The target is a macro domain-containing protein from Thomasclavelia spiroformis.

Target sequence: MGFKIINGDITEIESDAIVNAANSYLRQGGGVCGAIFNKAGAKELQNECDQKGYCKPGEAIITKGYNLKAKYIIHAVGSDLS

Starting antibody Fv, with the heavy chain (HC) and light chain (LC) each numbered sequentially: VH: QVQLLESGAELARPGASVKLSCKASGYTFTSYQMQWVRQRPGQGLEWIGAIFPKHGVARYSQKFKGKATLTADTSSSTASMQLSSLASEDSAVYYCARSDDGKFYWGQGTSVTVSS VL: DIQMTQSPSSLSASLGGKVTITCKANQDINDFLAWYQHKPGKGPRLLIYYADELESGISSRFSGSGSGRDYSFSISNLEPEDAATYYCLQTFYDEYTFGGGTKLEIK

Backbone model:
Amino acid sequence: MGFKIINGDITEIESDAIVNAANSYLRQGGGVCGAIFNKAGAKELQNECDQKGYCKPGEAIITKGYNLKAKYIIHAVGSDLS
Amino acid sequence: QVQLLESGAELARPGASVKLSCKASGYTFTSYQMQWVRQRPGQGLEWIGAIFPKHGVARYSQKFKGKATLTADTSSSTASMQLSSLASEDSAVYYCARSDDGKFYWGQGTSVTVSS
Amino acid sequence: DIQMTQSPSSLSASLGGKVTITCKANQDINDFLAWYQHKPGKGPRLLIYYADELESGISSRFSGSGSGRDYSFSISNLEPEDAATYYCLQTFYDEYTFGGGTKLEIK
Repeated sequence: MGFKIINGDITEIESDAIVNAANSYLRQGGGVCGAIFNKAGAKELQNECDQKGYCKPGEAIITKGYNLKAKYIIHAVGSDLS
Repeated sequence: QVQLLESGAELARPGASVKLSCKASGYTFTSYQMQWVRQRPGQGLEWIGAIFPKHGVARYSQKFKGKATLTADTSSSTASMQLSSLASEDSAVYYCARSDDGKFYWGQGTSVTVSS
Repeated sequence: DIQMTQSPSSLSASLGGKVTITCKANQDINDFLAWYQHKPGKGPRLLIYYADELESGISSRFSGSGSGRDYSFSISNLEPEDAATYYCLQTFYDEYTFGGGTKLEIK
């Protein structure tokens, strides 16, 4: 099992999972996060994220991929460094 | 059916603190976030913050950071809000609401009156 | 900071008529908008969610529309019980924001 860096639109990647750069409250926003939510289905994904509710800086949670080609989304929250 | 029983009216002096409670029934308390909202006399609704009882983590409107503290007691299915350093501007009706899928289901509100 | 501008702040209308209230966000809120009815002495009541979805048990006289930053709410065939203050709420960002409210009076 390996690691591969690819150049492409993350919302179109066929894989088991993709990674979202998330905030601790798991709320959608702009940029890559907004694109992931919009492509997946913003209402359904936001609802699942709200049921998780919180993710500590430096940790991650998993959700369904909904309408993405990827089956899952890993929502990773960066560390508390300012 | 979601039911939120809010605590009774409060009279307080300036500088005091009060703790408002919101007892939930008719749903799994730990599965949904609890919202807090106020309405000052003659004014609109203002969002204060939310707490997720599952983790005890709260978030706040910037305006209410340092004023409001949200807690949840899962053993009694009760969400609480403490208001500190009360001033006349804090006189209002305070609501709790359970949120689900972007939808708020509200309690009846608790009146807080701050007078000298 | 997300701001919600609700218009008008008050209006008066006749029984059987129709009214329309608007909310404008200063940023895209992607249809994460709800409409609430609020009467004195009671908690607000949910009418519309996700901009245009009618809540279960709410009359189809209530409707919502819009997208992006611009949203509308309408009440048709006005009844005396529709006298209330109406609020929009955005839940797209982590800090939730109400519109300023619209007080509806029935003549």

All structures and binding effects described here were computed, not measured.

The first round changed LC phenylalanine 32 to isoleucine, and predicted affinity decreased sharply. In CDR-L1, the phenylalanine had rested against target Gln28 and the helical residues Ala42, Lys43 and Gln46. The variant could not be placed reliably, suggesting that a smaller, branched side chain could not replace the broad ring.

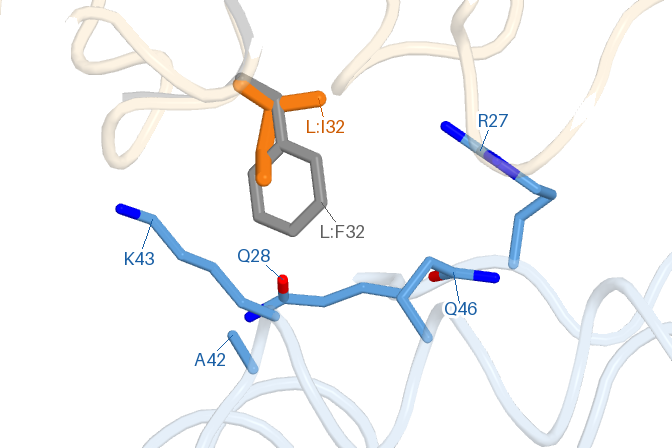
LC phenylalanine 32 (gray) to isoleucine (orange), with target Gln28, Ala42, Lys43 and Gln46 in blue. In every panel, a dashed line is a polar contact in that particular model; the text counts only contacts that most of the models share.

Changing HC phenylalanine 52 to serine, HC aspartate 101 to threonine and LC aspartate 31 to glycine left predicted affinity essentially unchanged. HC Thr101, in CDR-H3, added hydrogen bonds to target Asn47 and Asp50. However, HC Ser52 kept only Gly53 of the ring's three target contacts, LC Gly31 lost a faint touch on target Lys43, and HC Gln33 and His55 lost their hydrogen bonds. Gains and losses may have cancelled.

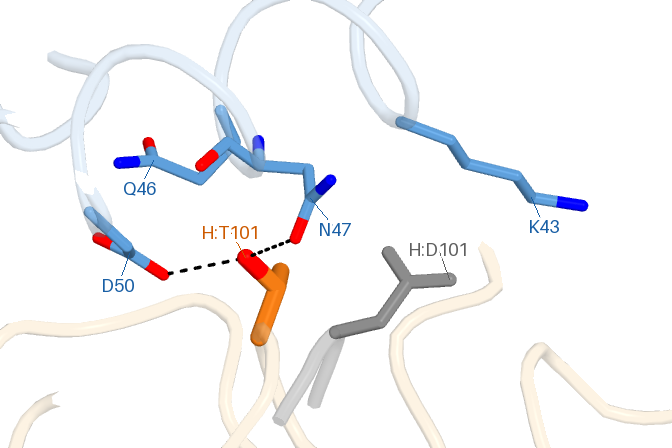
HC aspartate 101 to threonine, near target Gln46, Asn47 and Asp50.

With LC phenylalanine 92 changed to isoleucine, predicted affinity was much higher. This CDR-L3 position still touched target Gln28, and its backbone now hydrogen-bonded to Arg27. Neighboring LC Tyr93 gained a backbone hydrogen bond to target Arg27 and packing against Gln28 and Gly29. Removing the ring probably let the two loops settle together. This design became the baseline.

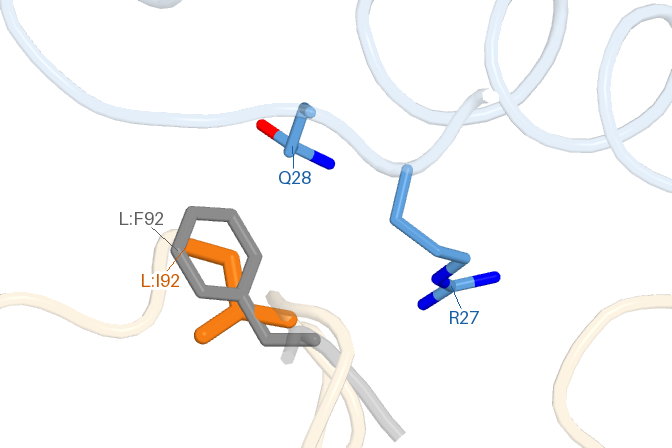
LC phenylalanine 92 to isoleucine, beside target Arg27 and Gln28.

Next, HC phenylalanine 52 to isoleucine and LC aspartate 94 to isoleucine were together predicted to destabilize the complex severely. The former residues had contacted target Gln51 to Gly53 and Arg27, respectively, and no dependable binding arrangement remained. Losing a negative charge beside arginine was a plausible cause, though neither change was isolated.

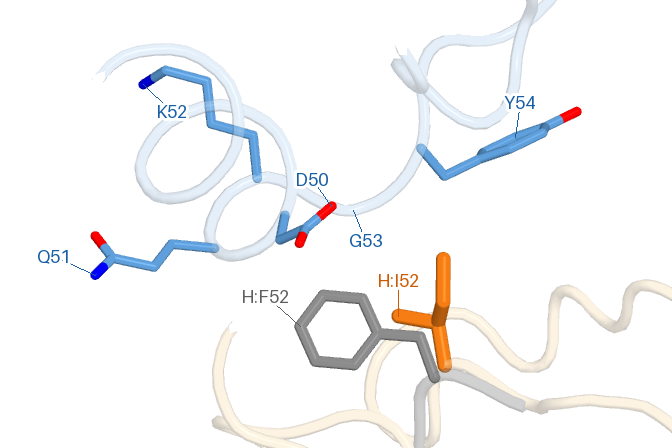
HC phenylalanine 52 to isoleucine, overlaid on the earlier pose near target Gln51, Lys52 and Gly53.

A round combining HC aspartate 101 to glycine, LC phenylalanine 32 to isoleucine and LC aspartate 94 to glutamate gave much lower predicted affinity. LC Ile32 reached only target Lys43, and HC Gly101 merely grazed Asn47 and Asp50. The longer LC Glu94 extended to target Asn23 and Tyr25, but LC Tyr93 and Tyr96 lost hydrogen bonds to Arg27. The result echoed the first round, although all three changes could have contributed.

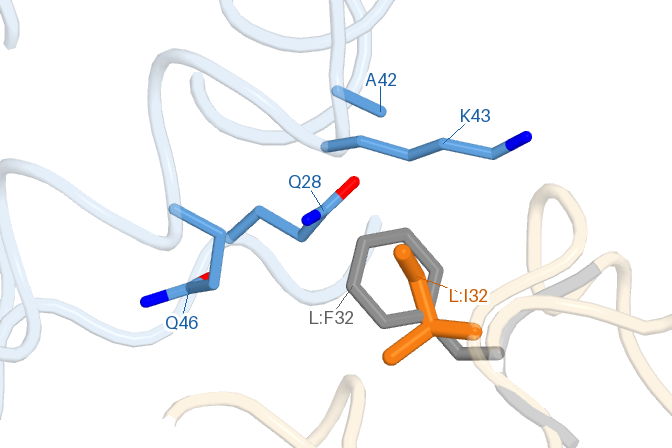
LC phenylalanine 32 to isoleucine, facing target Ala42, Lys43 and Gln46.

LC tyrosine 93 to tryptophan also lowered predicted affinity greatly. The new ring retained contact with target Gly29, but the Gln28 packing and backbone hydrogen bond to Arg27 disappeared, as did the bond from LC Tyr96 to that arginine. The bulkier indole may have displaced CDR-L3.

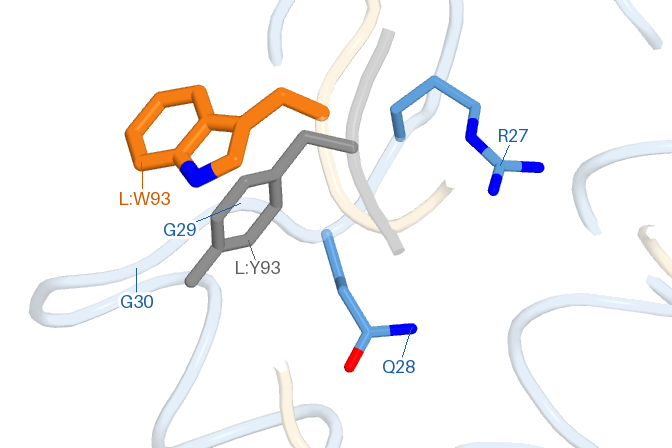
LC tyrosine 93 to tryptophan, along target Arg27 to Gly30.

When LC phenylalanine 32 was changed to threonine, predicted affinity decreased steeply. No reliable pose emerged. Small and polar, threonine presumably could not cover the target surface between Gln28 and Gln46 as the ring had.

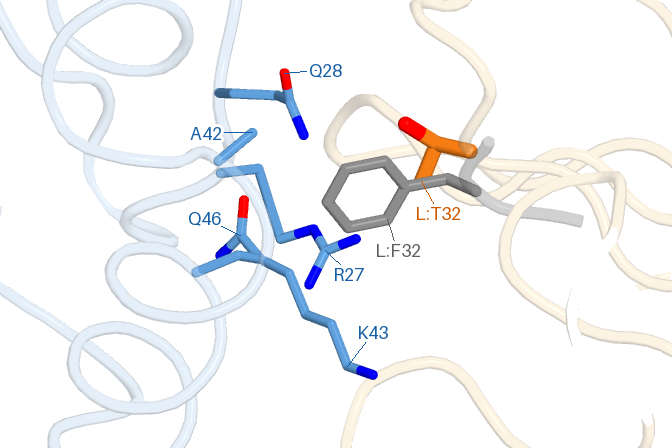
LC phenylalanine 32 to threonine, with target Gln28, Ala42, Lys43 and Gln46.

HC glutamine 33 to histidine, HC valine 57 to methionine and LC tyrosine 93 to glutamine jointly decreased predicted affinity. HC His33 hydrogen-bonded to the target backbone at Gly53 instead of Asp50, and HC Met57 kept target Tyr54 but lost Tyr25. LC Gln93 preserved the backbone bond to target Arg27 without packing on Gln28 or Gly29. Reduced packing was a possible explanation.

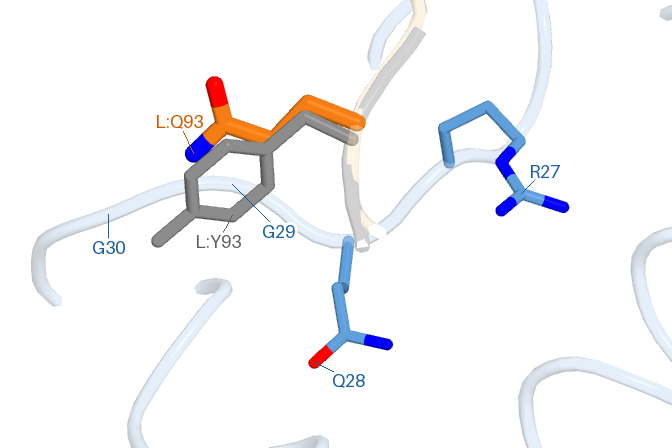
LC tyrosine 93 to glutamine, beside target Arg27, Gln28 and Gly29.

HC histidine 55 to tyrosine, paired with HC serine 99 to tyrosine, was predicted to stabilize the complex. In CDR-H2, Tyr55 still lay against target Tyr54 but gave up a hydrogen bond to the Lys52 backbone. In CDR-H3, Tyr99 reached target Asp50, whereas serine had made no lasting contact. Added aromatic surface may have outweighed the lost bonds, which included that of HC Gln33. Both changes entered the baseline.

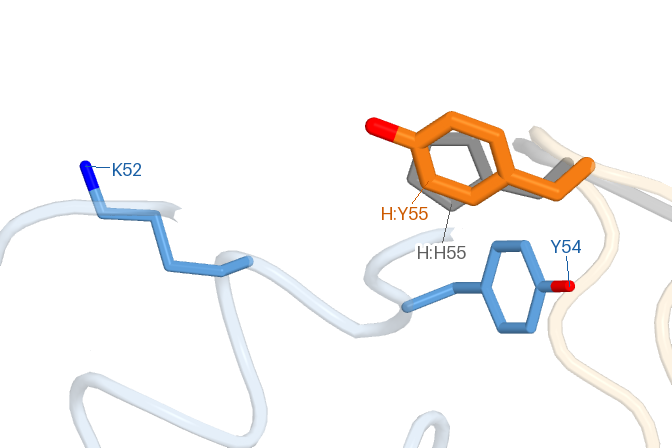
HC histidine 55 to tyrosine, near target Lys52 and Tyr54.

Reverting LC isoleucine 92 to phenylalanine made predicted affinity lower. Either residue touched target Gln28, but with phenylalanine present, LC Tyr93 lost its hold on Arg27 and Gln28. Position 92 seemed to act through its neighbor.

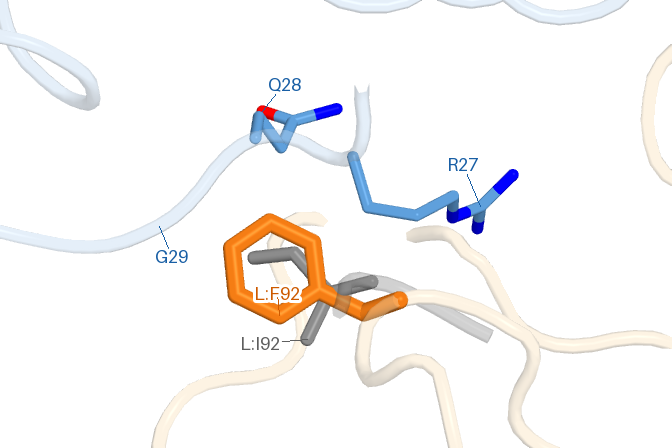
LC isoleucine 92 to phenylalanine, with target Arg27, Gln28 and Gly29.

After HC tyrosine 99 to proline and LC tyrosine 96 to phenylalanine, predicted affinity was far lower. The proline lost contact with target Asp50 and may have distorted CDR-H3. LC Phe96, in CDR-L3, still packed against target Arg27 but, lacking a hydroxyl, no longer hydrogen-bonded to it.

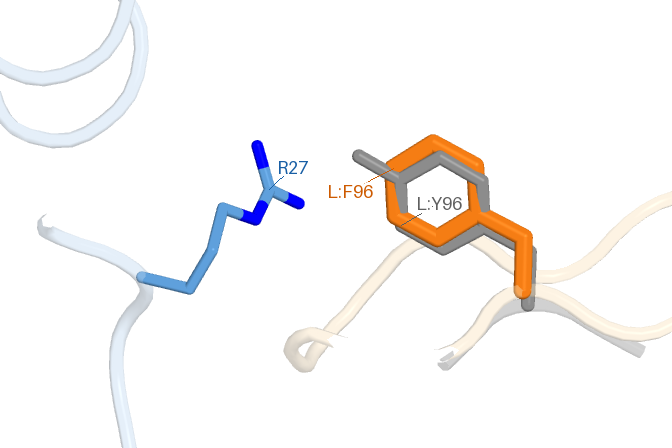
LC tyrosine 96 to phenylalanine, against target Arg27.

Three HC changes followed, serine 31 to asparagine, phenylalanine 52 to isoleucine and glycine 56 to aspartate, and predicted affinity increased. HC Ile52 touched target Gly53 and Tyr54, where the ring had by then reached only Gly53. Positions 31 and 56 made no persistent contact before or after, so the added packing was the visible, but unproven, explanation. All three were carried into the baseline.

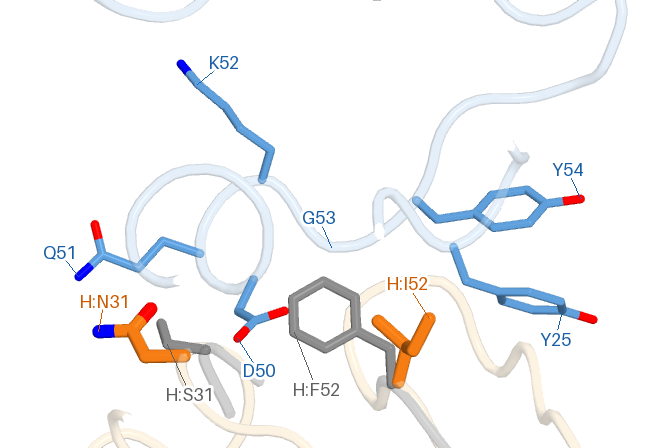
HC phenylalanine 52 to isoleucine and serine 31 to asparagine, with target Gly53 and Tyr54.

On its own, LC tyrosine 96 to phenylalanine made little difference to predicted affinity, and the baseline was kept. Both rings packed against target Arg27. This pointed to the proline as the earlier liability, although the tyrosine's hydrogen bond was already absent from this baseline.

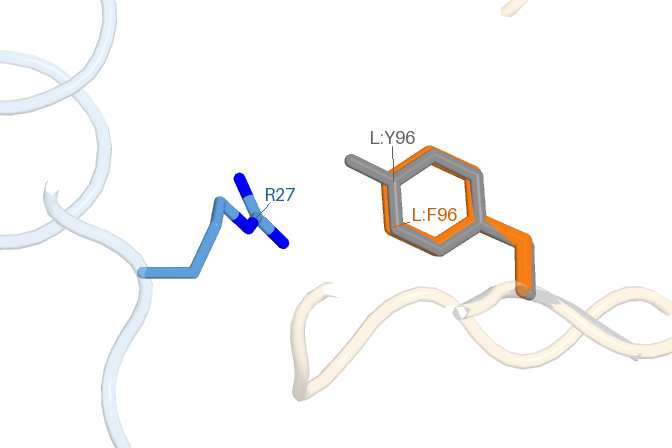
LC tyrosine 96 to phenylalanine, next to target Arg27.

Together, LC phenylalanine 32 to threonine and LC tyrosine 50 to arginine were predicted to destabilize the complex strongly. LC Thr32 lost all contact with target Ala42, Lys43 and Gln46. In CDR-L2, Arg50 still touched target Lys43 but brought two positive charges together. Repulsion may have added to the damage, though the threonine alone had already been costly.

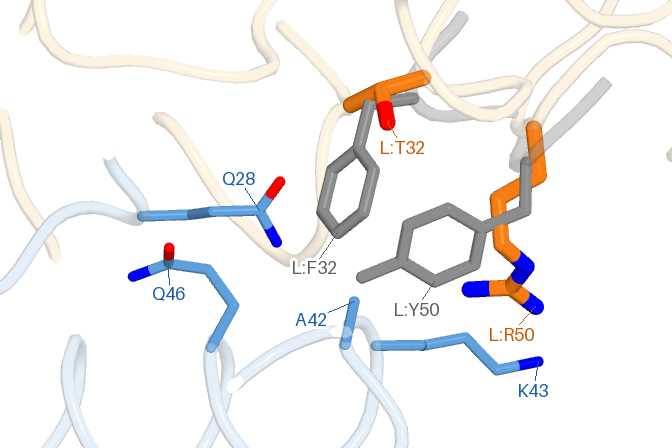
LC phenylalanine 32 to threonine and tyrosine 50 to arginine, near target Ala42, Lys43 and Gln46.

HC tyrosine 99 to isoleucine, LC asparagine 30 to isoleucine and LC tyrosine 96 to asparagine produced a large decrease in predicted affinity. The original residues had, respectively, brushed target Arg27 and Asp50, hydrogen-bonded to Asn38 and packed against Arg27. The variant had no trustworthy pose, so the loss of two rings could not be separated from the loss of a polar side chain.

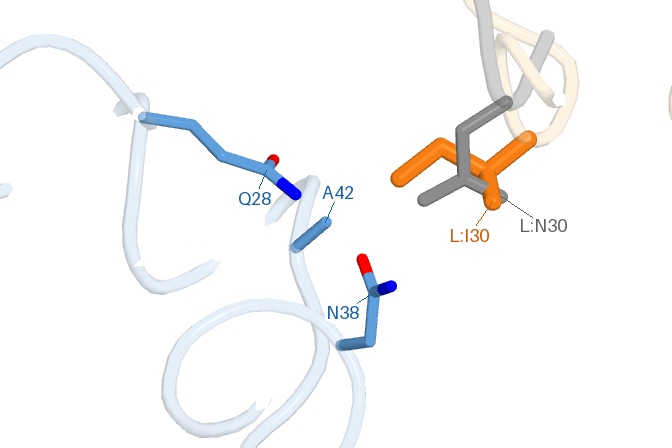
LC asparagine 30 to isoleucine, near target Asn38.

LC isoleucine 92 to phenylalanine was then tried on the current baseline, and predicted affinity again decreased. Contact with target Gln28 persisted at position 92, but LC Tyr93 once more lost its Arg27 bond and Gln28 packing. New HC contacts with target Tyr25 and Asp50 apparently did not compensate.

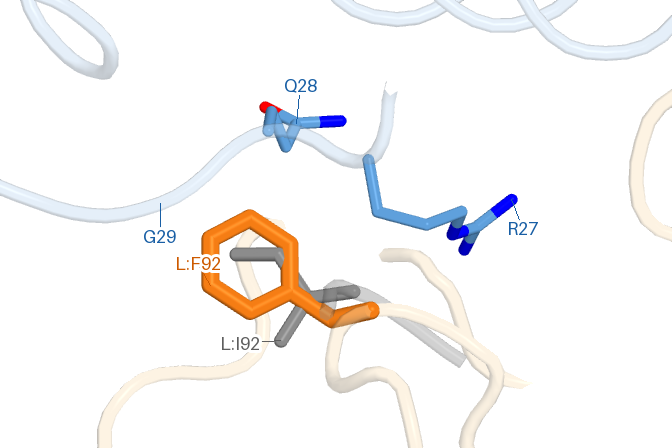
LC isoleucine 92 to phenylalanine, beside target Arg27 to Gly29.

The best design was therefore the baseline from round twelve, carrying LC Ile92 and HC Asn31, Ile52, Tyr55, Asp56 and Tyr99. Its interface was confidently modelled, and its predicted affinity was much higher than at the start.

Final sequence: VH: QVQLLESGAELARPGASVKLSCKASGYTFTNYQMQWVRQRPGQGLEWIGAIIPKYDVARYSQKFKGKATLTADTSSSTASMQLSSLASEDSAVYYCARYDDGKFYWGQGTSVTVSS VL: DIQMTQSPSSLSASLGGKVTITCKANQDINDFLAWYQHKPGKGPRLLIYYADELESGISSRFSGSGSGRDYSFSISNLEPEDAATYYCLQTIYDEYTFGGGTKLEIK

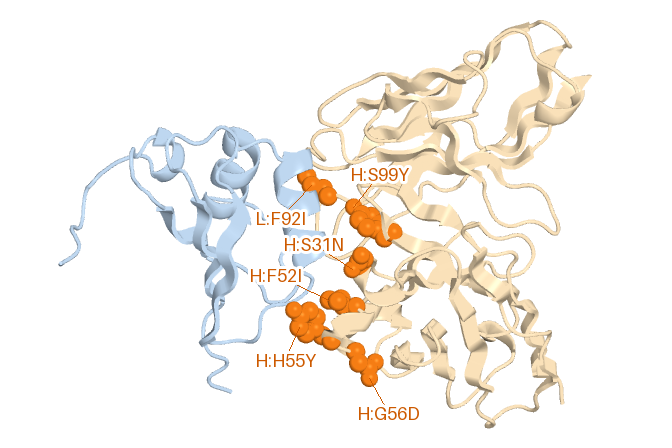
The final complex, with the target pale blue, the binder pale orange and changed side chains as orange spheres.

The predictions favored two LC anchors: the aromatic ring of Phe32 against the target helix at Ala42, Lys43 and Gln46, and a close fit of CDR-L3 along target Arg27 to Gly29. That fit was best with isoleucine at LC 92, tyrosine at 93 and either tyrosine or phenylalanine at 96. LC Asn30, Tyr50 and Asp94 offered suitable partners for target Asn38, Lys43 and Arg27, though none was tested alone. On the HC side, the favored combination set Ile52, Tyr55 and Val57 against target Tyr54, with Tyr99 near Asp50.

The predictions argued against small, branched residues at LC 32, phenylalanine at LC 92 and tryptophan at LC 93. Less certainly, they disfavored proline at HC 99, a positive charge facing target Lys43 and a hydrophobic replacement for the aspartate beside target Arg27.